# Fitting a nanobody to the helical face of an HD domain protein

The nanobody covers a mostly helical surface of the HD domain-containing protein from Candidatus Magasanikbacteria. Leucines, valines and aromatic rings give this surface a hydrophobic character, several acidic side chains lie among and around them, and a loop completes the site.

Target sequence: MFPKEEKRTMLRKKAQCLIRMKNKVIALFAENSPAAHDIGHISRVVKWTRIIARSEYPQDEEIRFLSRMAGWPHDTGRTVSDENHWDYSGDILLDWFKEDSFLSSLSVQHKERILYAVVNHWNDEANDFPEAIILRDADKLDSFGEIGVKRLVEYHHGNEEKIMRGLRLHYQMKADLKTKTARSIMEQGNLFGPIKELQRNLLSSRIKKLKLT

Starting nanobody: QVQLVESGGGLVQPGGSLRLSCAASGFTLNYYNMGWFRQDPGKEREFVAALEIFSGSPAYADSVKGRFTISRDNAKNTLYLQMNNPKPEDTAVYYCARFRLFGNTLSPSDVDYWGQGTQVTVSS

Modelled complex:
Amino acid sequence: MFPKEEKRTMLRKKAQCLIRMKNKVIALFAENSPAAHDIGHISRVVKWTRIIARSEYPQDEEIRFLSRMAGWPHDTGRTVSDENHWDYSGDILLDWFKEDSFLSSLSVQHKERILYAVVNHWNDEANDFPEAIILRDADKLDSFGEIGVKRLVEYHHGNEEKIMRGLRLHYQMKADLKTKTARSIMEQGNLFGPIKELQRNLLSSRIKKLKLT
Amino acid sequence: QVQLVESGGGLVQPGGSLRLSCAASGFTLNYYNMGWFRQDPGKEREFVAALEIFSGSPAYADSVKGRFTISRDNAKNTLYLQMNNPKPEDTAVYYCARFRLFGNTLSPSDVDYWGQGTQVTVSS
Repeated sequence: MFPKEEKRTMLRKKAQCLIRMKNKVIALFAENSPAAHDIGHISRVVKWTRIIARSEYPQDEEIRFLSRMAGWPHDTGRTVSDENHWDYSGDILLDWFKEDSFLSSLSVQHKERILYAVVNHWNDEANDFPEAIILRDADKLDSFGEIGVKRLVEYHHGNEEKIMRGLRLHYQMKADLKTKTARSIMEQGNLFGPIKELQRNLLSSRIKKLKLT
Repeated sequence: QVQLVESGGGLVQPGGSLRLSCAASGFTLNYYNMGWFRQDPGKEREFVAALEIFSGSPAYADSVKGRFTISRDNAKNTLYLQMNNPKPEDTAVYYCARFRLFGNTLSPSDVDYWGQGTQVTVSS
């Protein structure tokens, strides 16, 4: 096989694996779509992984592939439980690697890296591979901007006290962004601005309630 | 922080049985390649058994096949080595191991975290 032919065959296999992973996640979420962590969230996170990987590692197509492959299944465990969903996501992914003909054909190295990124997407100390860092940054970015505000309010069913307590985590998530690209996206897009506006509105509402008493 | 803590070592009669435990913390054991090695004084660590994420069956050193069984309990985040019919040559310090990704599970040089070890002594 000539080098160009081998490369085209490998690119085709990767594209098939990405399509297969996407379709399995869509099918799973069609049965049960968790609030605030739906297929829309997953799709936006996958888009962020591609953007971050392309900017941070412009010469490494493998990192872009692995980031997208980990992005699709990262929240599948939420169809089972929100608590420790990353472990349930890992269990689902292991079953798919065993049972699906396209996904089972991935190299052991690819499977291990994708699994590592998925099961550690909660853990800012799990930095053995770039796609794990990229996935966590991508996931954090979807917590900000107008979309992030909508998701936070929806998650807490509009409860102002719970929303206010949840905003503490947004300050920490902003501080925890690791990649230069993710930090630039946050700053250039003013993605923290809507979070600060929500906080000001909640504080203003609390002050009005105290004055009426 | 990753930690591996072995227990269950001690003195055992030939033909008896002993079960070693390795409690893992700081990671979920089920998503990593794990193994057991053993060491005589003055020698290099020797492969005993491994569980690989994507392998259908455990791997064993020829010297322990049919006698030792590696297993895990995901609920307890614990790795086990069941030692049946131990022989005097099984006397060693036994180490729990987590392999680096892409590591050769037969090779101690591909272990990224070791336990402190537990002594097993098989009486003559």

None of these nanobodies has been made or tested, and both the structures and the effects on binding are computed. Numbering is sequential along each chain and follows no antibody scheme.

In the starting model, CDR1 reaches from target D87 across to Y116 and N120, CDR2 lies over target L94, F97 and L115, and CDR3 extends to target F129 in the loop. Each step mutates the best design so far and is compared with it.

## Step 1: R to H at position 100

Binder R100 is in CDR3 and has no lasting contact with the target. The bottom line on this mutation is that predicted binding is essentially unaffected. Histidine finds no partner either, which probably explains the indifference, and the arginine stays.

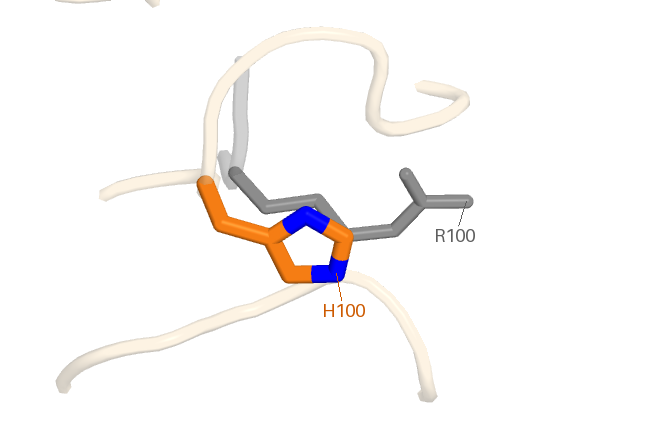
R to H at binder position 100, with the old side chain gray and the new one orange; target residues, blue in the close-ups, are too distant to appear here. In every panel, a dashed line is a polar contact in that particular model; a bond that most other predictions lack is treated as absent in the text.

## Step 2: D to Q at position 112

Binder D112, also in CDR3, has no settled partner on the target. In terms of predicted binding, glutamine makes the nanobody far superior to the best design so far. Binder Q112 forms a hydrogen bond to D128 in the target's loop. The likely reason is that a carboxylate, which would repel D128, gives way to a longer, neutral side chain that can donate a hydrogen bond. The mutation is kept.

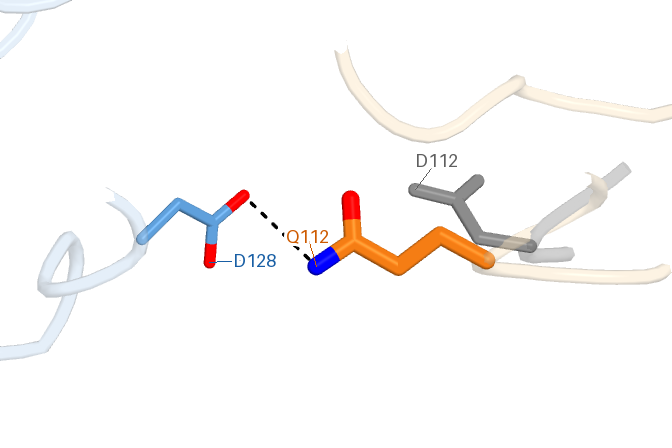
D to Q at binder position 112, with target D128.

## Step 3: N to R at position 30

Binder N30 in CDR1 only grazes target D91. When arginine is modeled here, the complex is stabilized. R30 forms a salt bridge with that aspartate, and nearby binder T28 settles against target D87. A long, positively charged side chain seems well suited to this acidic stretch of helix. R30 is carried forward along with Q112.

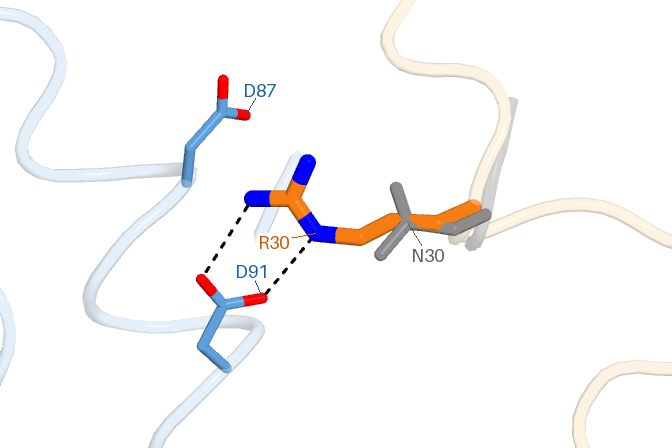
N to R at binder position 30, with target D87 and D91.

## Step 4: Y to M at position 31 and G to E at position 56

Binder Y31 in CDR1 lies against target D87, G90, L94, L115 and V119, and hydrogen-bonds to D91 and the backbone of D87. Binder G56 in CDR2 makes no consistent contact. Together the mutations are a predicted loss for binding, and neither is kept.

M31 preserves most of the packing but none of the hydrogen bonds, E56 finds no partner, and the bond from binder Q112 to target D128 disappears. The missing polar contacts are a plausible cause, although this step alone cannot divide the blame between the mutations.

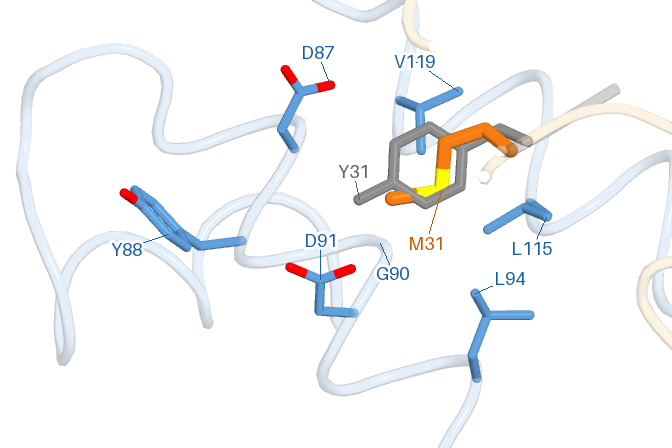
Y to M at binder position 31, with target D87, G90, D91, L94, L115 and V119.

## Step 5: Y to M at position 31

Here methionine alone replaces the tyrosine that bonds to target D87 and D91. The bottom line is much poorer predicted binding, so Y31 stays. Methionine still reaches target L94, L115 and V119, which suggests that hydrophobic contact is not enough without the rigid ring and its hydrogen bonds. The contacts do not explain why the loss is milder when binder E56 is present.

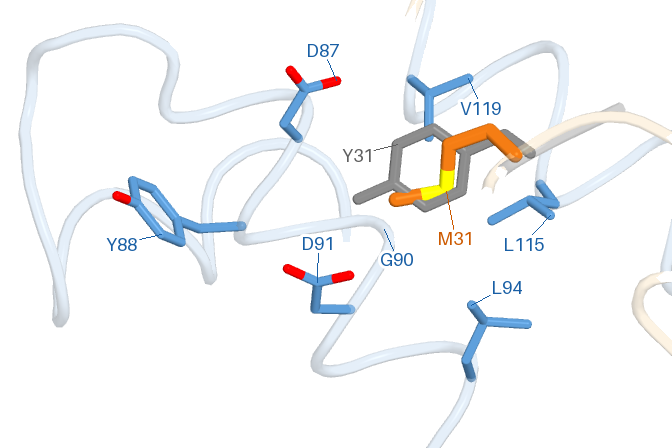
Y to M at binder position 31, among target residues including D87, D91 and L94.

## Step 6: Y to M at position 31 and S to L at position 107

The same replacement of binder Y31 now comes with a mutation at binder S107, a CDR3 residue with no regular contact. In terms of binding the target, the pair is predicted to be far inferior to the best design so far, and it is dropped. M31 again lacks the tyrosine's hydrogen bonds, and L107 does not engage the target, so it apparently offers nothing in compensation.

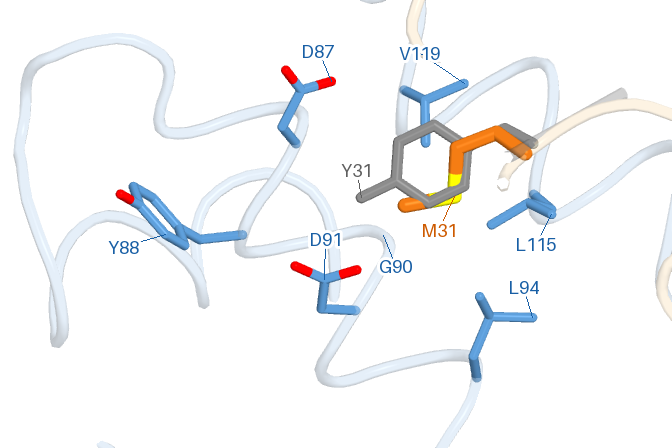
Y to M at binder position 31, with target D87, Y88, G90, D91, L94, L115 and V119.

## Step 7: L to W at position 101

Binder L101 in CDR3 rests against target E112, Y116 and F129. When tryptophan is modeled in its place, the complex is destabilized. W101 touches the same residues, but binder Y32 loses its packing against target Y116, and binder Q112 loses its bond to target D128. The bulky indole probably crowds its neighbors out of position. The leucine is retained.

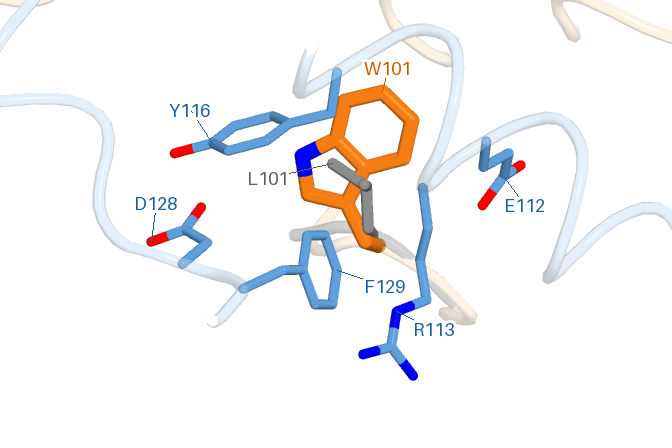
L to W at binder position 101, with target E112, R113, Y116, D128 and F129.

## Step 8: F to L at position 54

Binder F54 in CDR2 nestles among target L94, F97, V108, K111 and E112. Leucine is a large predicted loss for binding and is rejected. The nanobody can no longer be placed reliably on the target, so there are no new contacts to interpret. Leucine is still hydrophobic, so the site may need the size and flat shape of a phenyl ring.

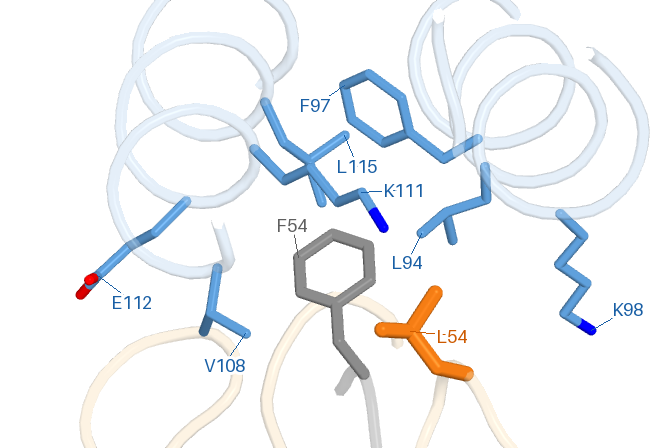
F to L at binder position 54, with target L94, F97, V108, K111 and E112.

## Step 9: F to Y at position 54 and L to N at position 101

Binder F54 sits beside target L94 and F97, and binder L101 beside target Y116 and F129. The bottom line on this pair is much poorer predicted binding, and it is discarded. The model gives no trustworthy arrangement of the complex. Both mutations bring polar groups to largely nonpolar contacts, and either could be responsible.

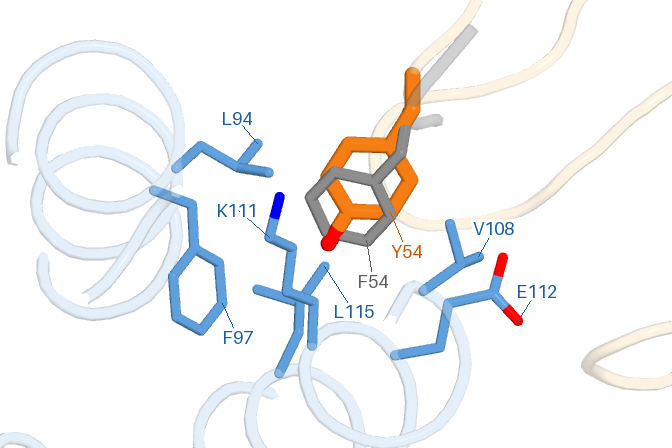
F to Y at binder position 54, with target L94, F97, V108, K111, E112 and L115.

## Step 10: Y to N at position 31

Binder Y31 spans the target's D87 and D91 and its hydrophobic L94, L115 and V119. In terms of predicted binding, asparagine leaves the nanobody far inferior to the best design so far, and it is not kept. The binding geometry becomes uncertain. Asparagine can form hydrogen bonds but is probably too short to fill the space. Taken with methionine, it suggests that this position needs both bulk and polar bonding.

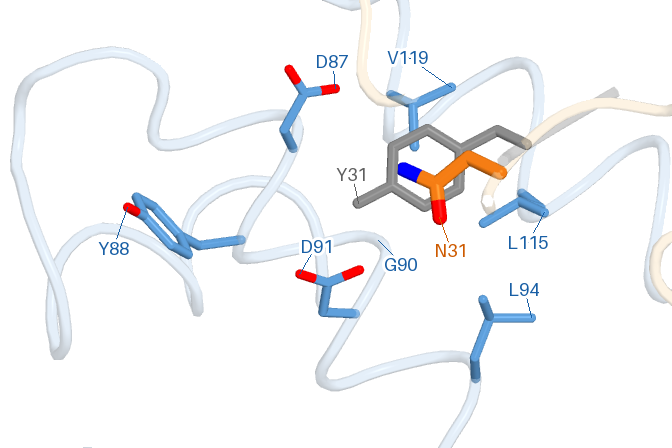
Y to N at binder position 31, with target D87, D91, L94, L115 and V119.

## Step 11: R to K at position 30 and F to L at position 54

Binder R30 forms the salt bridge to target D91, while binder F54 occupies the patch around target F97. These mutations are a large predicted loss for binding, and both are set aside. No dependable placement emerges. Leucine at position 54 is enough for such a loss by itself, so we learn little about the lysine.

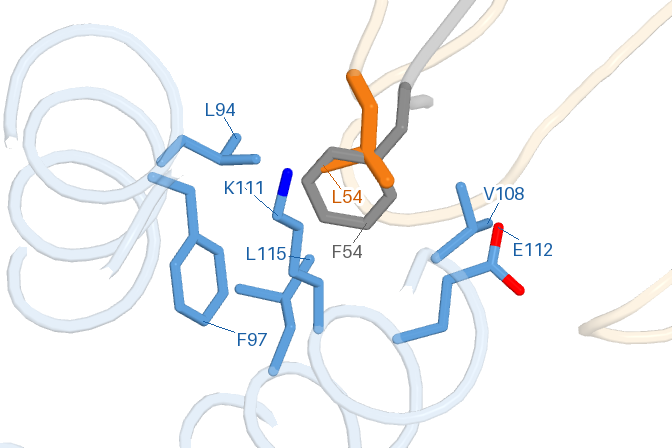
F to L at binder position 54, among target residues including L94, F97 and V108.

## Step 12: Y to R at position 32

Binder Y32 in CDR1 leans on target Y116 and hydrogen-bonds to target N120. When arginine is modeled there, the complex is strongly destabilized, so the tyrosine stays. The structure is too uncertain to assign contacts. A flexible, charged side chain presumably cannot reproduce the way the ring both packs and holds a hydrogen bond in place.

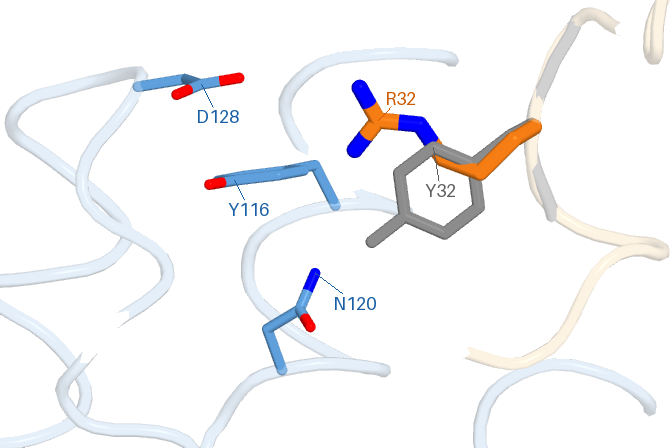
Y to R at binder position 32, laid onto the earlier design's pose, with target Y116, N120 and D128.

## Step 13: F to W at position 102

Binder F102 in CDR3 touches target Q109, R113 and F129, and its backbone hydrogen-bonds to target E112. The bottom line on tryptophan is that predicted binding hardly changes. W102 makes the same contacts, so there seems to be room for the larger ring but no benefit from it here. The best design so far keeps F102.

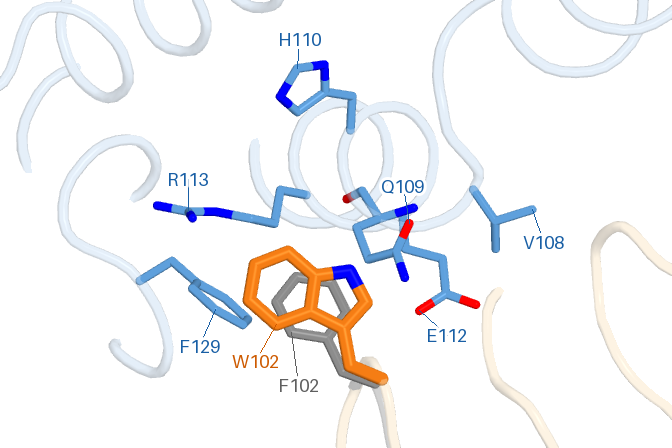
F to W at binder position 102, with target Q109, E112, R113 and F129.

## Step 14: F to E at position 54

The ring of binder F54 contacts target K111 and E112 as well as the hydrophobic L94, F97 and V108. In terms of binding the target, glutamate is expected to make the nanobody far inferior to the best design so far, and it is rejected. The model settles on no clear binding mode. Burying a charge among hydrophobic residues and beside target E112 likely costs more than pairing with K111 could repay.

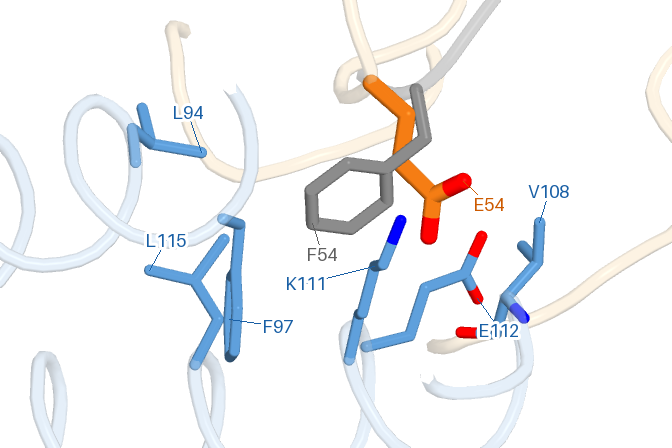
F to E at binder position 54, laid onto the earlier design's pose, with target L94, F97, V108, K111 and E112.

## Step 15: F to Y at position 54

This mutation adds only a hydroxyl to the binder ring that sits against target L94, F97 and V108. When it is modeled, the complex is strongly destabilized, and F54 is retained. With no reliable placement, the cause is unclear, but the hydroxyl may lack room or a bonding partner. Along with leucine and glutamate, tyrosine points to a site that selects for both shape and nonpolar character.

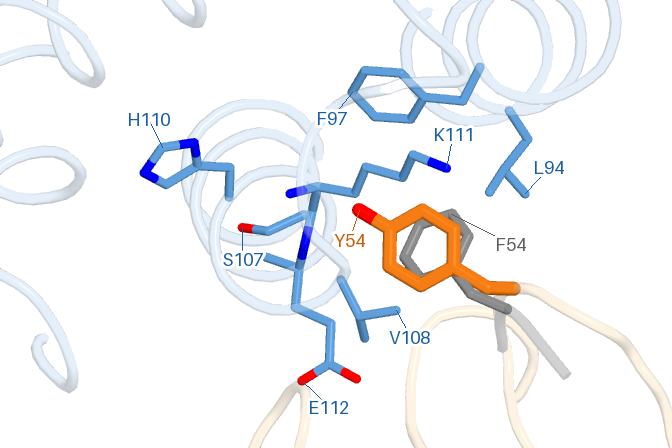
F to Y at binder position 54, laid onto the earlier design's pose, with target L94, F97, V108, K111 and E112.

## Step 16: L to V at position 101 and F to W at position 102

Binder L101 contacts target E112, Y116 and F129, and its neighbor F102 contacts target Q109, R113 and F129. The pair is a predicted gain for binding, and both mutations are kept.

V101 holds the leucine's partners and adds target R113. W102 leaves target R113 and F129 to lie against V108 and Q109, while keeping its backbone bond to E112. Elsewhere, binder Y31 gains packing against target D91, and binder I53 against target E112. The smaller valine may let CDR3 settle with the indole in a new position. Tryptophan alone is about neutral, so valine appears to matter, but whether it would help without tryptophan is untested.

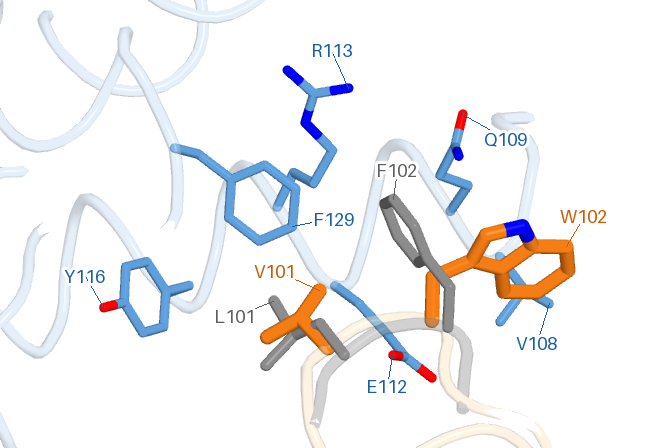
L to V at binder position 101 and F to W at position 102, with target V108, Q109, E112, R113, Y116 and F129.

## The final design

The best design overall carries N to R at position 30, L to V at position 101, F to W at position 102 and D to Q at position 112. It is predicted to bind far better than the starting nanobody, and its interface is modeled with confidence.

Final nanobody: QVQLVESGGGLVQPGGSLRLSCAASGFTLRYYNMGWFRQDPGKEREFVAALEIFSGSPAYADSVKGRFTISRDNAKNTLYLQMNNPKPEDTAVYYCARFRVWGNTLSPSDVQYWGQGTQVTVSS

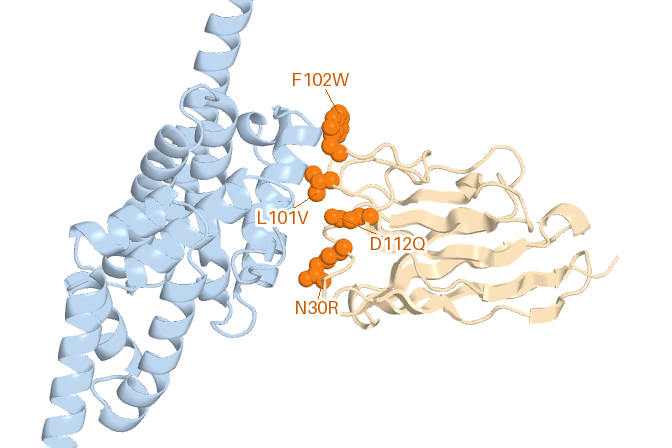
The whole final complex, with the target pale blue, the binder pale orange and the side chains that differ from the start as orange spheres.

## What this target wants from a binder

The predictions favor an aromatic core at binder positions 31, 32 and 54. Tyrosine at 31 combines hydrophobic packing with hydrogen bonds to target D87 and D91, tyrosine at 32 engages target Y116 and N120, and phenylalanine at 54 fits against target L94 and F97. Every single replacement tried at these positions greatly weakens predicted binding, even the conservative ones.

Around that core, the models favor partners for the target's acidic residues: arginine at binder position 30 for D91, and neutral glutamine at binder position 112 for D128. Binder T28 and N33 also hydrogen-bond to target D87 and E112, respectively, though neither is varied. In CDR3, the preferred combination is a compact hydrophobic valine at 101 beside tryptophan at 102.

The predictions argue against giving up either core tyrosine, placing a smaller or more polar side chain at binder position 54, crowding position 101 with a large ring, or leaving an acid at position 112.